# Mutating an antibody Fv against a Mesorhizobium CHAT domain-containing protein

The starting Fv lay across a mostly helical face of this Mesorhizobium protein, with its light chain reaching a neighbouring strand. All structures and binding effects here were computed, not measured.

Target: MKTVHIIDCHYAKDYYHDKHEGPILQQLLKAFNIHSDYRITLDRKHFREAVVQANKAKCDVLHIAGHGNGDGIASSSGRGSLLWADFVEMFQGSDPAPKILVMSTCCGASSGLGRAFSRSTNRPKLIIGSSDARYFDDYVAAWALLYRRLNCKDIDIEAMQQVLAKICAVVHKSFRYLGWDDERERYVRYPSKRTRFDVVERE

Starting Fv: VH: QVQLQQSGAELARPGASVKLSCKASGYTFTISSFQWLKQRPGQGLEWIGAIFPILDFTKFTQKFKDKATLTADKSSTTAYMQLSSLASEDSAVYYCAREGPKSGFTLYWGQGTTLTVSS VL: QAVVTQESALTTSPGETVTLTCRSSTGAVTKGNYANWVQEKPDHLFTGLIGGTSSRTPGVPARFSGSLIGDKAALIITGAQTEDEAIYFCALWYNAQYVFGGGTKLTVL

Here is the predicted structure of the unmutated complex.
Amino acid sequence: MKTVHIIDCHYAKDYYHDKHEGPILQQLLKAFNIHSDYRITLDRKHFREAVVQANKAKCDVLHIAGHGNGDGIASSSGRGSLLWADFVEMFQGSDPAPKILVMSTCCGASSGLGRAFSRSTNRPKLIIGSSDARYFDDYVAAWALLYRRLNCKDIDIEAMQQVLAKICAVVHKSFRYLGWDDERERYVRYPSKRTRFDVVERE
Amino acid sequence: QVQLQQSGAELARPGASVKLSCKASGYTFTISSFQWLKQRPGQGLEWIGAIFPILDFTKFTQKFKDKATLTADKSSTTAYMQLSSLASEDSAVYYCAREGPKSGFTLYWGQGTTLTVSS
Amino acid sequence: QAVVTQESALTTSPGETVTLTCRSSTGAVTKGNYANWVQEKPDHLFTGLIGGTSSRTPGVPARFSGSLIGDKAALIITGAQTEDEAIYFCALWYNAQYVFGGGTKLTVL
Repeated sequence: MKTVHIIDCHYAKDYYHDKHEGPILQQLLKAFNIHSDYRITLDRKHFREAVVQANKAKCDVLHIAGHGNGDGIASSSGRGSLLWADFVEMFQGSDPAPKILVMSTCCGASSGLGRAFSRSTNRPKLIIGSSDARYFDDYVAAWALLYRRLNCKDIDIEAMQQVLAKICAVVHKSFRYLGWDDERERYVRYPSKRTRFDVVERE
Repeated sequence: QVQLQQSGAELARPGASVKLSCKASGYTFTISSFQWLKQRPGQGLEWIGAIFPILDFTKFTQKFKDKATLTADKSSTTAYMQLSSLASEDSAVYYCAREGPKSGFTLYWGQGTTLTVSS
Repeated sequence: QAVVTQESALTTSPGETVTLTCRSSTGAVTKGNYANWVQEKPDHLFTGLIGGTSSRTPGVPARFSGSLIGDKAALIITGAQTEDEAIYFCALWYNAQYVFGGGTKLTVL
């Protein structure tokens, strides 16, 4: 049974607006016959505990939902940001990082996060997200397409590129993954600039 | 108290169709799934299928895929099951049950709708 | 094809702890089977007790709990009461479908 751990670190007020990614994602995953654990975290301490527990459980996918920017993840309290270096530090320990990290945060698949993980021996094989800010509905649509096709047991790069190409075409061109390259000792982005889809320009 | 209100008892002739309804609270409708079940006298519960309104996605057992059609109307927060080509073996009590992540995937049951198919 | 098996009947006394079990023909029951426990009382009154293996429906008495024990899902009634006399169904989520067991008749004497 495939497992996804969802950590939700949105602002408290977002929960009053009934647009909670976590519950929607859980129902979608159940419909796809994928088990999920869901956890809301209200501060950095509880967020760290949730990451540690996800690594200990050896989940197939860790899914982070919340606000963010190019430098990190916004805290649930609305005070300060969790910088990428601090986020990556939370994965340090005896348990391996999940193979797949899905960043449902603005700018979550940034080169900054990739560089921060490159300095660690405990890192995901794939980091999936957007390079910019996206609307809530865009993230939900992207993850429906992703999880419908995702094979967590045997990561097939060609199949993942096909899924991501569909996400880019149907939802938004800014979606991508960062894949760890053992030979180069860094993350390699897909789509690259040479493989990006053209978009129809408005006149 | 969470409430699911199912439509009233139905009497139908063989070969006809019937549409059963299940009205739910609105604020959780789109993130809920609606499960449909059949219980004949002296038999246990038989799962028919489910609809996931957020995805407009349906799933059925093989036995019911050509018998039942599931739909949902977000504006009225109502789930529907249509049964076609009715036969005597379709006489049963039919339940809807709402499920969602906010309650930890527990089921909230409707009161049931009795369907009688007679010649 | 998954078959869900439950005890056909169990008898207990008020104040006793009783455990109902739910076995899958396909193997060990896991959290991914979203084990669900449902109580049927007279006149076809169905009440969801437990979902997602261990989550209690709001309003359900705390004496009802759910867990995985060995390869099975379990409903545990700690301190059974006479009003708990009912039929208890287990359902397991398998291949995007719920498969129901035959039900356990619990008698409280």

Numbering is sequential along each chain. HC and LC mark the antibody's heavy and light chains, and unprefixed residues are the target's. CDR-H2 covered a hydrophobic patch at Leu28, Ala31 and Phe32, CDR-H3 and the LC surrounded Lys30, and CDR-L1 met His35 and Ser36. This design was the first baseline.

## Round 1: HC Ile31 to Val, LC Lys31 to Arg

HC Ile31 packed on Ile24, and LC Lys31 on His35. Computed binding stayed about level, so the baseline stood. Valine preserved the packing, while arginine added hydrogen bonds to His35 and a salt bridge to Asp37, without evident net benefit.

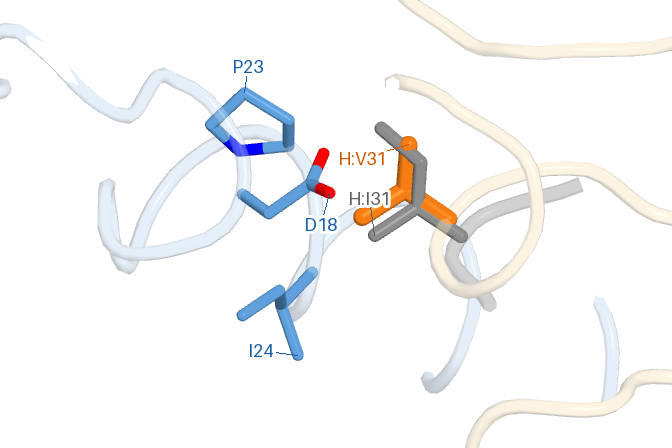
HC Ile31 to Val near Ile24, with the old side chain gray, the new orange and target residues blue. In every panel, a dashed line is a polar contact in that particular model; some don't hold up in repeat predictions, and the text doesn't count them.

## Round 2: HC Ser33 to Pro, HC Leu55 to Asp

HC Ser33 grazed Gln27, while HC Leu55 rested on Leu28 and Phe32. Computed binding fell sharply, leaving no reliable pose. Burying a carboxylate in that hydrophobic patch is probably costly, though proline could also have distorted CDR-H1.

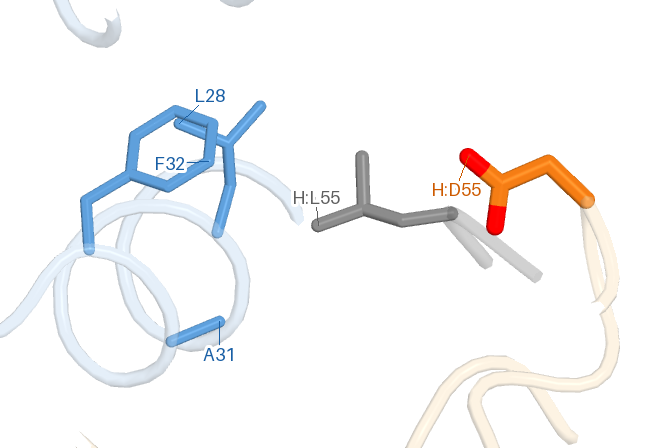
HC Leu55 to Asp, overlaid on the earlier pose near Leu28 and Phe32.

## Round 3: HC Ser33 to Tyr, HC Leu55 to Thr

The same contacts with Gln27, Leu28 and Phe32 were in play. The variant was predicted to bind far worse and could not be placed reliably. Threonine may underfill the patch, or tyrosine may crowd Gln27.

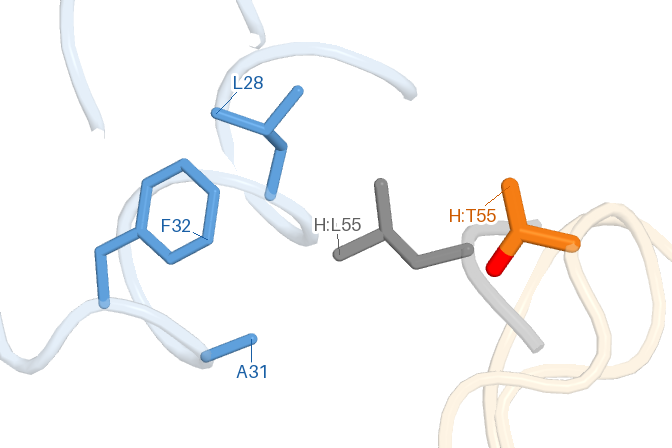
HC Leu55 to Thr, overlaid on the earlier pose near Leu28 and Phe32.

## Round 4: HC Glu99 to Asp, LC Tyr34 to Lys

HC Glu99 salt-bridged Lys30; LC Tyr34 packed against it and hydrogen-bonded the Ser36 backbone. Computed binding dropped steeply, with no dependable pose. The shorter acid might not reach Lys30, and a neighbouring lysine could repel it.

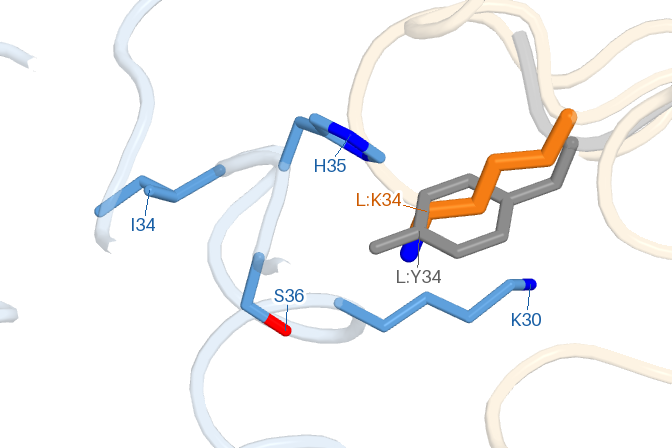
LC Tyr34 to Lys, overlaid on the earlier pose near Lys30 and Ser36.

## Round 5: HC Leu55 to Ile, HC Phe105 to Leu

HC Leu55 covered Leu28 and Phe32, and HC Phe105 lay on Gln26 and Lys30. Computed binding went down. The pose shifted: isoleucine met Ala144 and Leu145 instead, the new leucine added Gln27, and HC Pro101 lost Pro23 and Gln26. Shape apparently mattered alongside hydrophobicity.

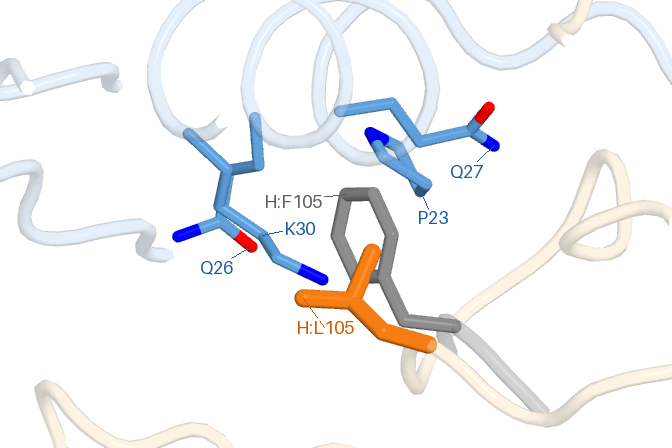
HC Phe105 to Leu near Gln26 and Lys30, with the old binder overlaid on the new pose.

## Round 6: HC Phe52 to Asp, LC Lys31 to Glu

HC Phe52 packed on Gln27 and Ala31, and LC Lys31 on His35. Predicted binding was much worse, and the pose uncertain. Aspartate removed a broad packing surface, while glutamate may have repelled Asp37.

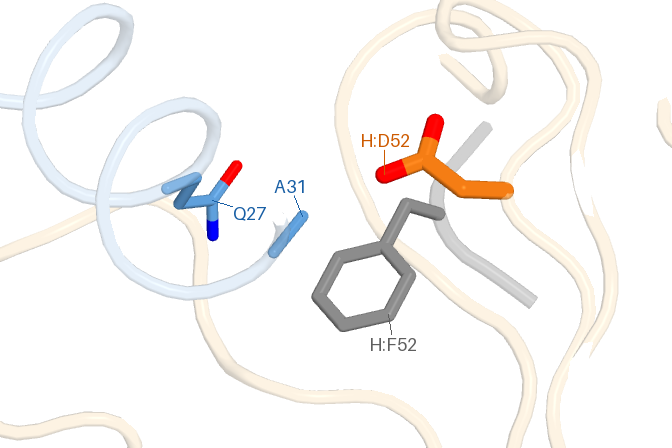
HC Phe52 to Asp beside Gln27 and Ala31.

## Round 7: HC Lys102 to Thr, LC Tyr98 to Trp

HC Lys102 brushed Asp18, and LC Tyr98 hydrogen-bonded Lys30. Computed binding went far down. In a shifted pose, threonine made no lasting contact and tryptophan only skimmed Lys30, plausibly because it lacks the hydroxyl that held the amine.

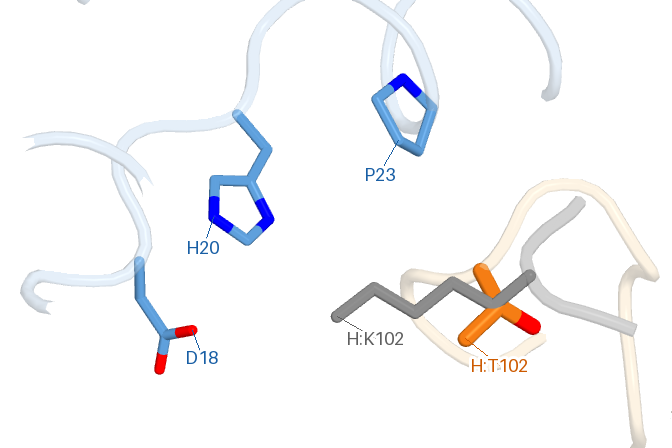
HC Lys102 to Thr near Asp18, His20 and Pro23.

## Round 8: HC Leu55 to Arg, HC Gly100 to Asn

HC Leu55 sat on the hydrophobic patch, and HC Gly100 lightly touched Gln27. This pair was predicted to bind much worse, with no trustworthy pose. Arginine's charge probably suited the patch poorly, though asparagine's share is unknown.

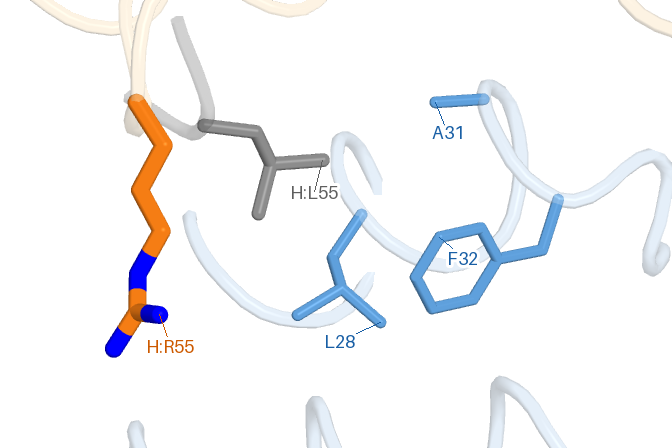
HC Leu55 to Arg, overlaid on the earlier pose near Leu28 and Phe32.

## Round 9: HC Ser33 to Ala, LC Tyr34 to Phe

HC Ser33 bordered Gln27, and LC Tyr34 linked Lys30 to the Ser36 backbone. A large fall in computed binding followed, without a credible pose. Each mutation removed only a hydroxyl; losing the Ser36 bond is one possible cause.

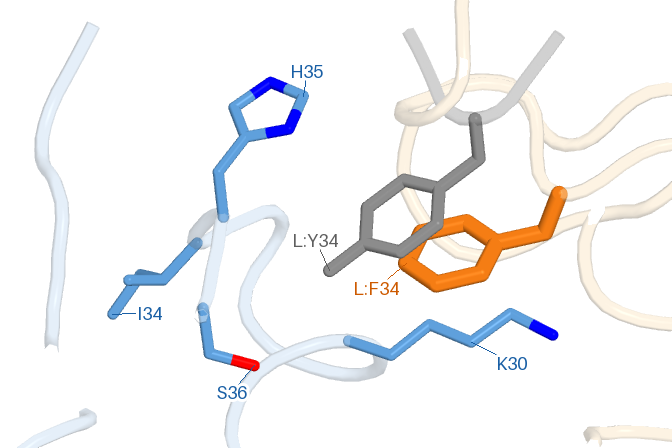
LC Tyr34 to Phe beside Lys30 and Ser36.

## Round 10: HC Phe105 to Pro, LC Asn95 to Asp

HC Phe105 packed on Gln26 and Lys30, while LC Asn95 grazed Asn33. Computed binding plunged, and no convincing pose emerged. Proline likely sacrificed that packing and may have bent CDR-H3.

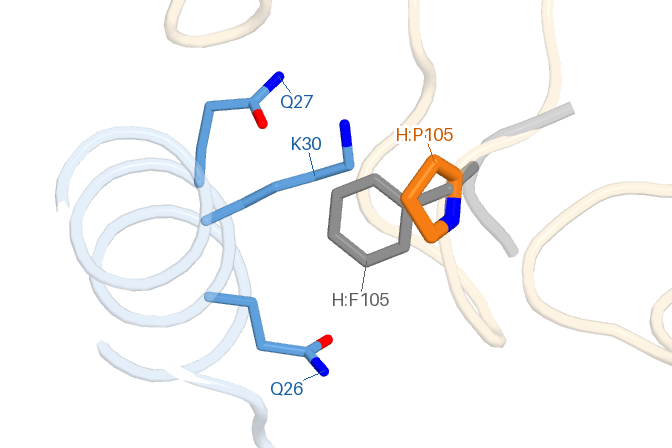
HC Phe105 to Pro, overlaid on the earlier pose near Gln26 and Lys30.

## Round 11: HC Ser33 to Leu, HC Pro101 to Ala

HC Ser33 skimmed Gln27, and HC Pro101 nestled against Pro23, Gln26 and Gln27. The variant was predicted to bind worse, leaving the starting design as baseline. Leucine packed on Gln27, but alanine scarcely reached the helix, suggesting that proline's ring supplied useful surface.

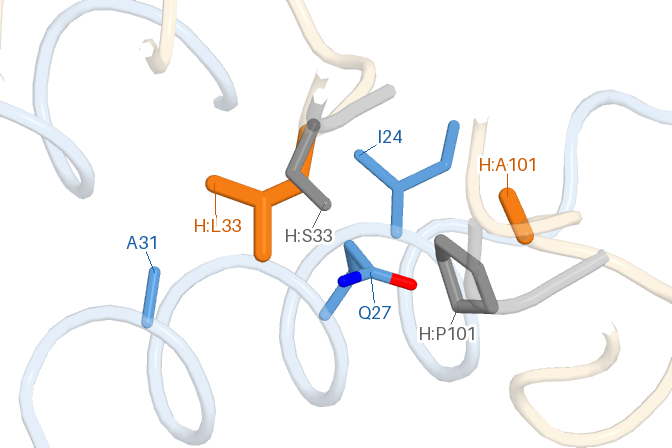
HC Pro101 to Ala and HC Ser33 to Leu near Gln27, with the old binder overlaid on the new pose.

## Round 12: HC Gly100 to Asp, LC Gly32 to Lys

HC Gly100 brushed Gln27, and LC Gly32 brushed Met1 and His35. Computed binding went up, and both mutations entered the baseline. Lysine packed on His35, perhaps filling a gap. Aspartate made no steady contact, so its contribution is unclear.

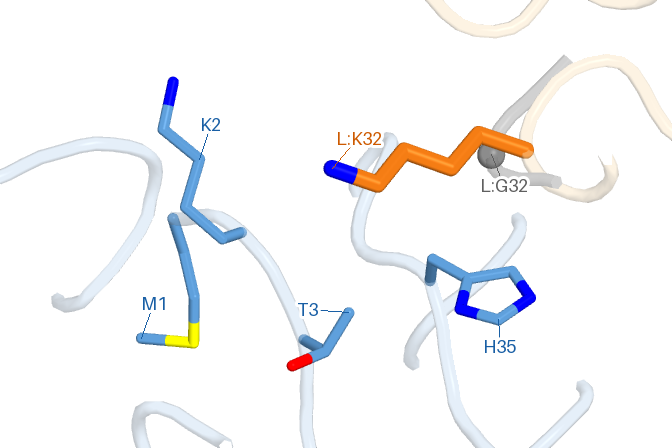
LC Gly32 to Lys near Met1 and His35.

## Round 13: HC Phe52 to Tyr, HC Lys102 to Tyr

HC Phe52 lay on Gln27 and Ala31; HC Lys102 now salt-bridged Asp18 and packed on Pro23. The pair was predicted to bind better and was carried forward. HC Tyr52 kept the same contacts. HC Tyr102 packed on His20, Pro23 and Ile24 and hydrogen-bonded the His20 backbone, which may have outweighed the lost salt bridge.

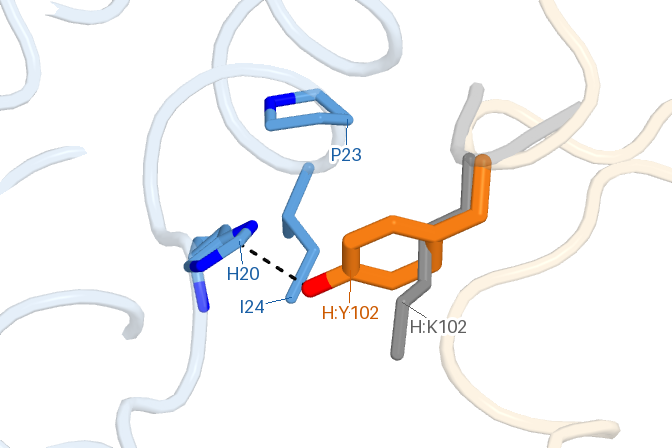
HC Lys102 to Tyr near His20, Pro23 and Ile24, with the old binder overlaid on the new pose.

## Round 14: HC Ser32 to His, HC Tyr102 to Asn

HC Ser32 grazed Gln27, while HC Tyr102 spanned His20, Pro23 and Ile24. Computed binding declined, and the baseline held. Histidine remained peripheral and asparagine retained only Pro23, probably being too short to replace the ring.

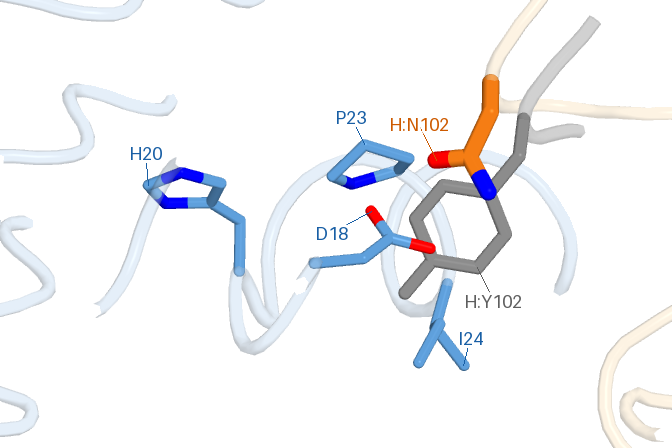
HC Tyr102 to Asn near His20, Pro23 and Ile24.

## Round 15: HC Ser103 to Asn, LC Lys32 to Asn

HC Ser103 had no persistent contact, and LC Lys32 packed on His35. Computed binding rose, making this the baseline. HC Asn103 stayed clear of the target. LC Asn32 kept His35 and hydrogen-bonded the Ser36 backbone, a plausible source of the gain, since amides pair well with exposed strand backbone.

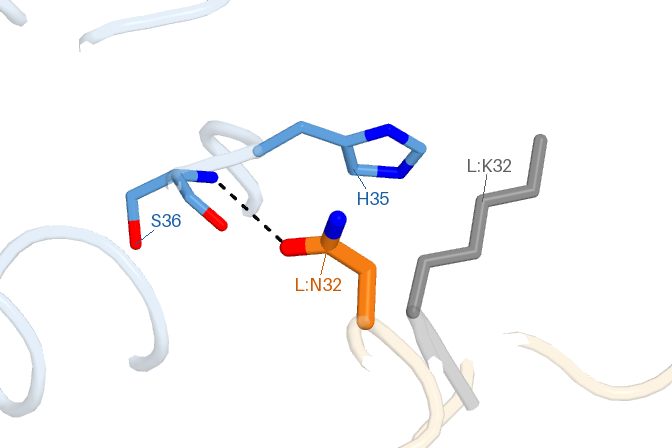
LC Lys32 to Asn beside His35 and Ser36.

## What this target wants from a binder

The round 15 design was best overall, predicted to bind far better than the start, with a confidently modelled interface. It carried HC Tyr52, Asp100, Tyr102 and Asn103, plus LC Asn32.

Final Fv: VH: QVQLQQSGAELARPGASVKLSCKASGYTFTISSFQWLKQRPGQGLEWIGAIYPILDFTKFTQKFKDKATLTADKSSTTAYMQLSSLASEDSAVYYCAREDPYNGFTLYWGQGTTLTVSS VL: QAVVTQESALTTSPGETVTLTCRSSTGAVTKNNYANWVQEKPDHLFTGLIGGTSSRTPGVPARFSGSLIGDKAALIITGAQTEDEAIYFCALWYNAQYVFGGGTKLTVL

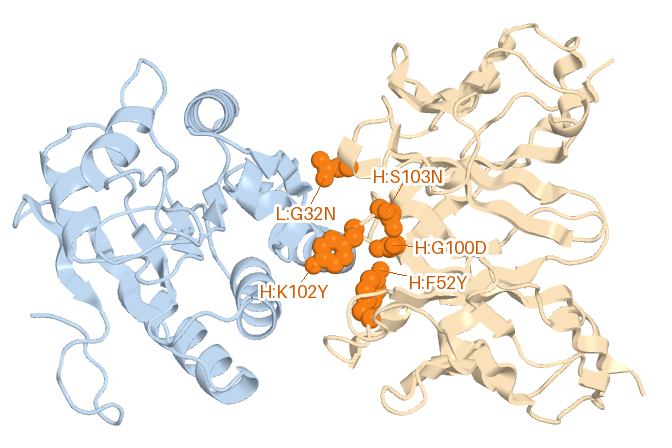
The final complex, target pale blue and binder pale orange, with mutated side chains as orange spheres.

Mutations came in pairs, so individual preferences remain inferences. The predictions favor hydrophobic cover for Leu28, Ala31 and Phe32, with leucine at HC 55 and aromatics at HC 52 and 57. They favor enclosing Lys30 with the acid of HC Glu99, the hydroxyl of LC Tyr98, and the rings of HC Phe105, LC Tyr34 and LC Trp93. HC Pro101 and Tyr102 suited the surface around Pro23, while the strand suited an amide at LC 32 and a positive charge at LC 31, near Asp37.

The predictions argue against polar or charged residues at HC 55, smaller side chains at HC 52, 101, 102 or 105, and disturbing the partners of Lys30. Every variant that replaced HC Ser33 was also predicted to bind worse, despite that residue's slight contact.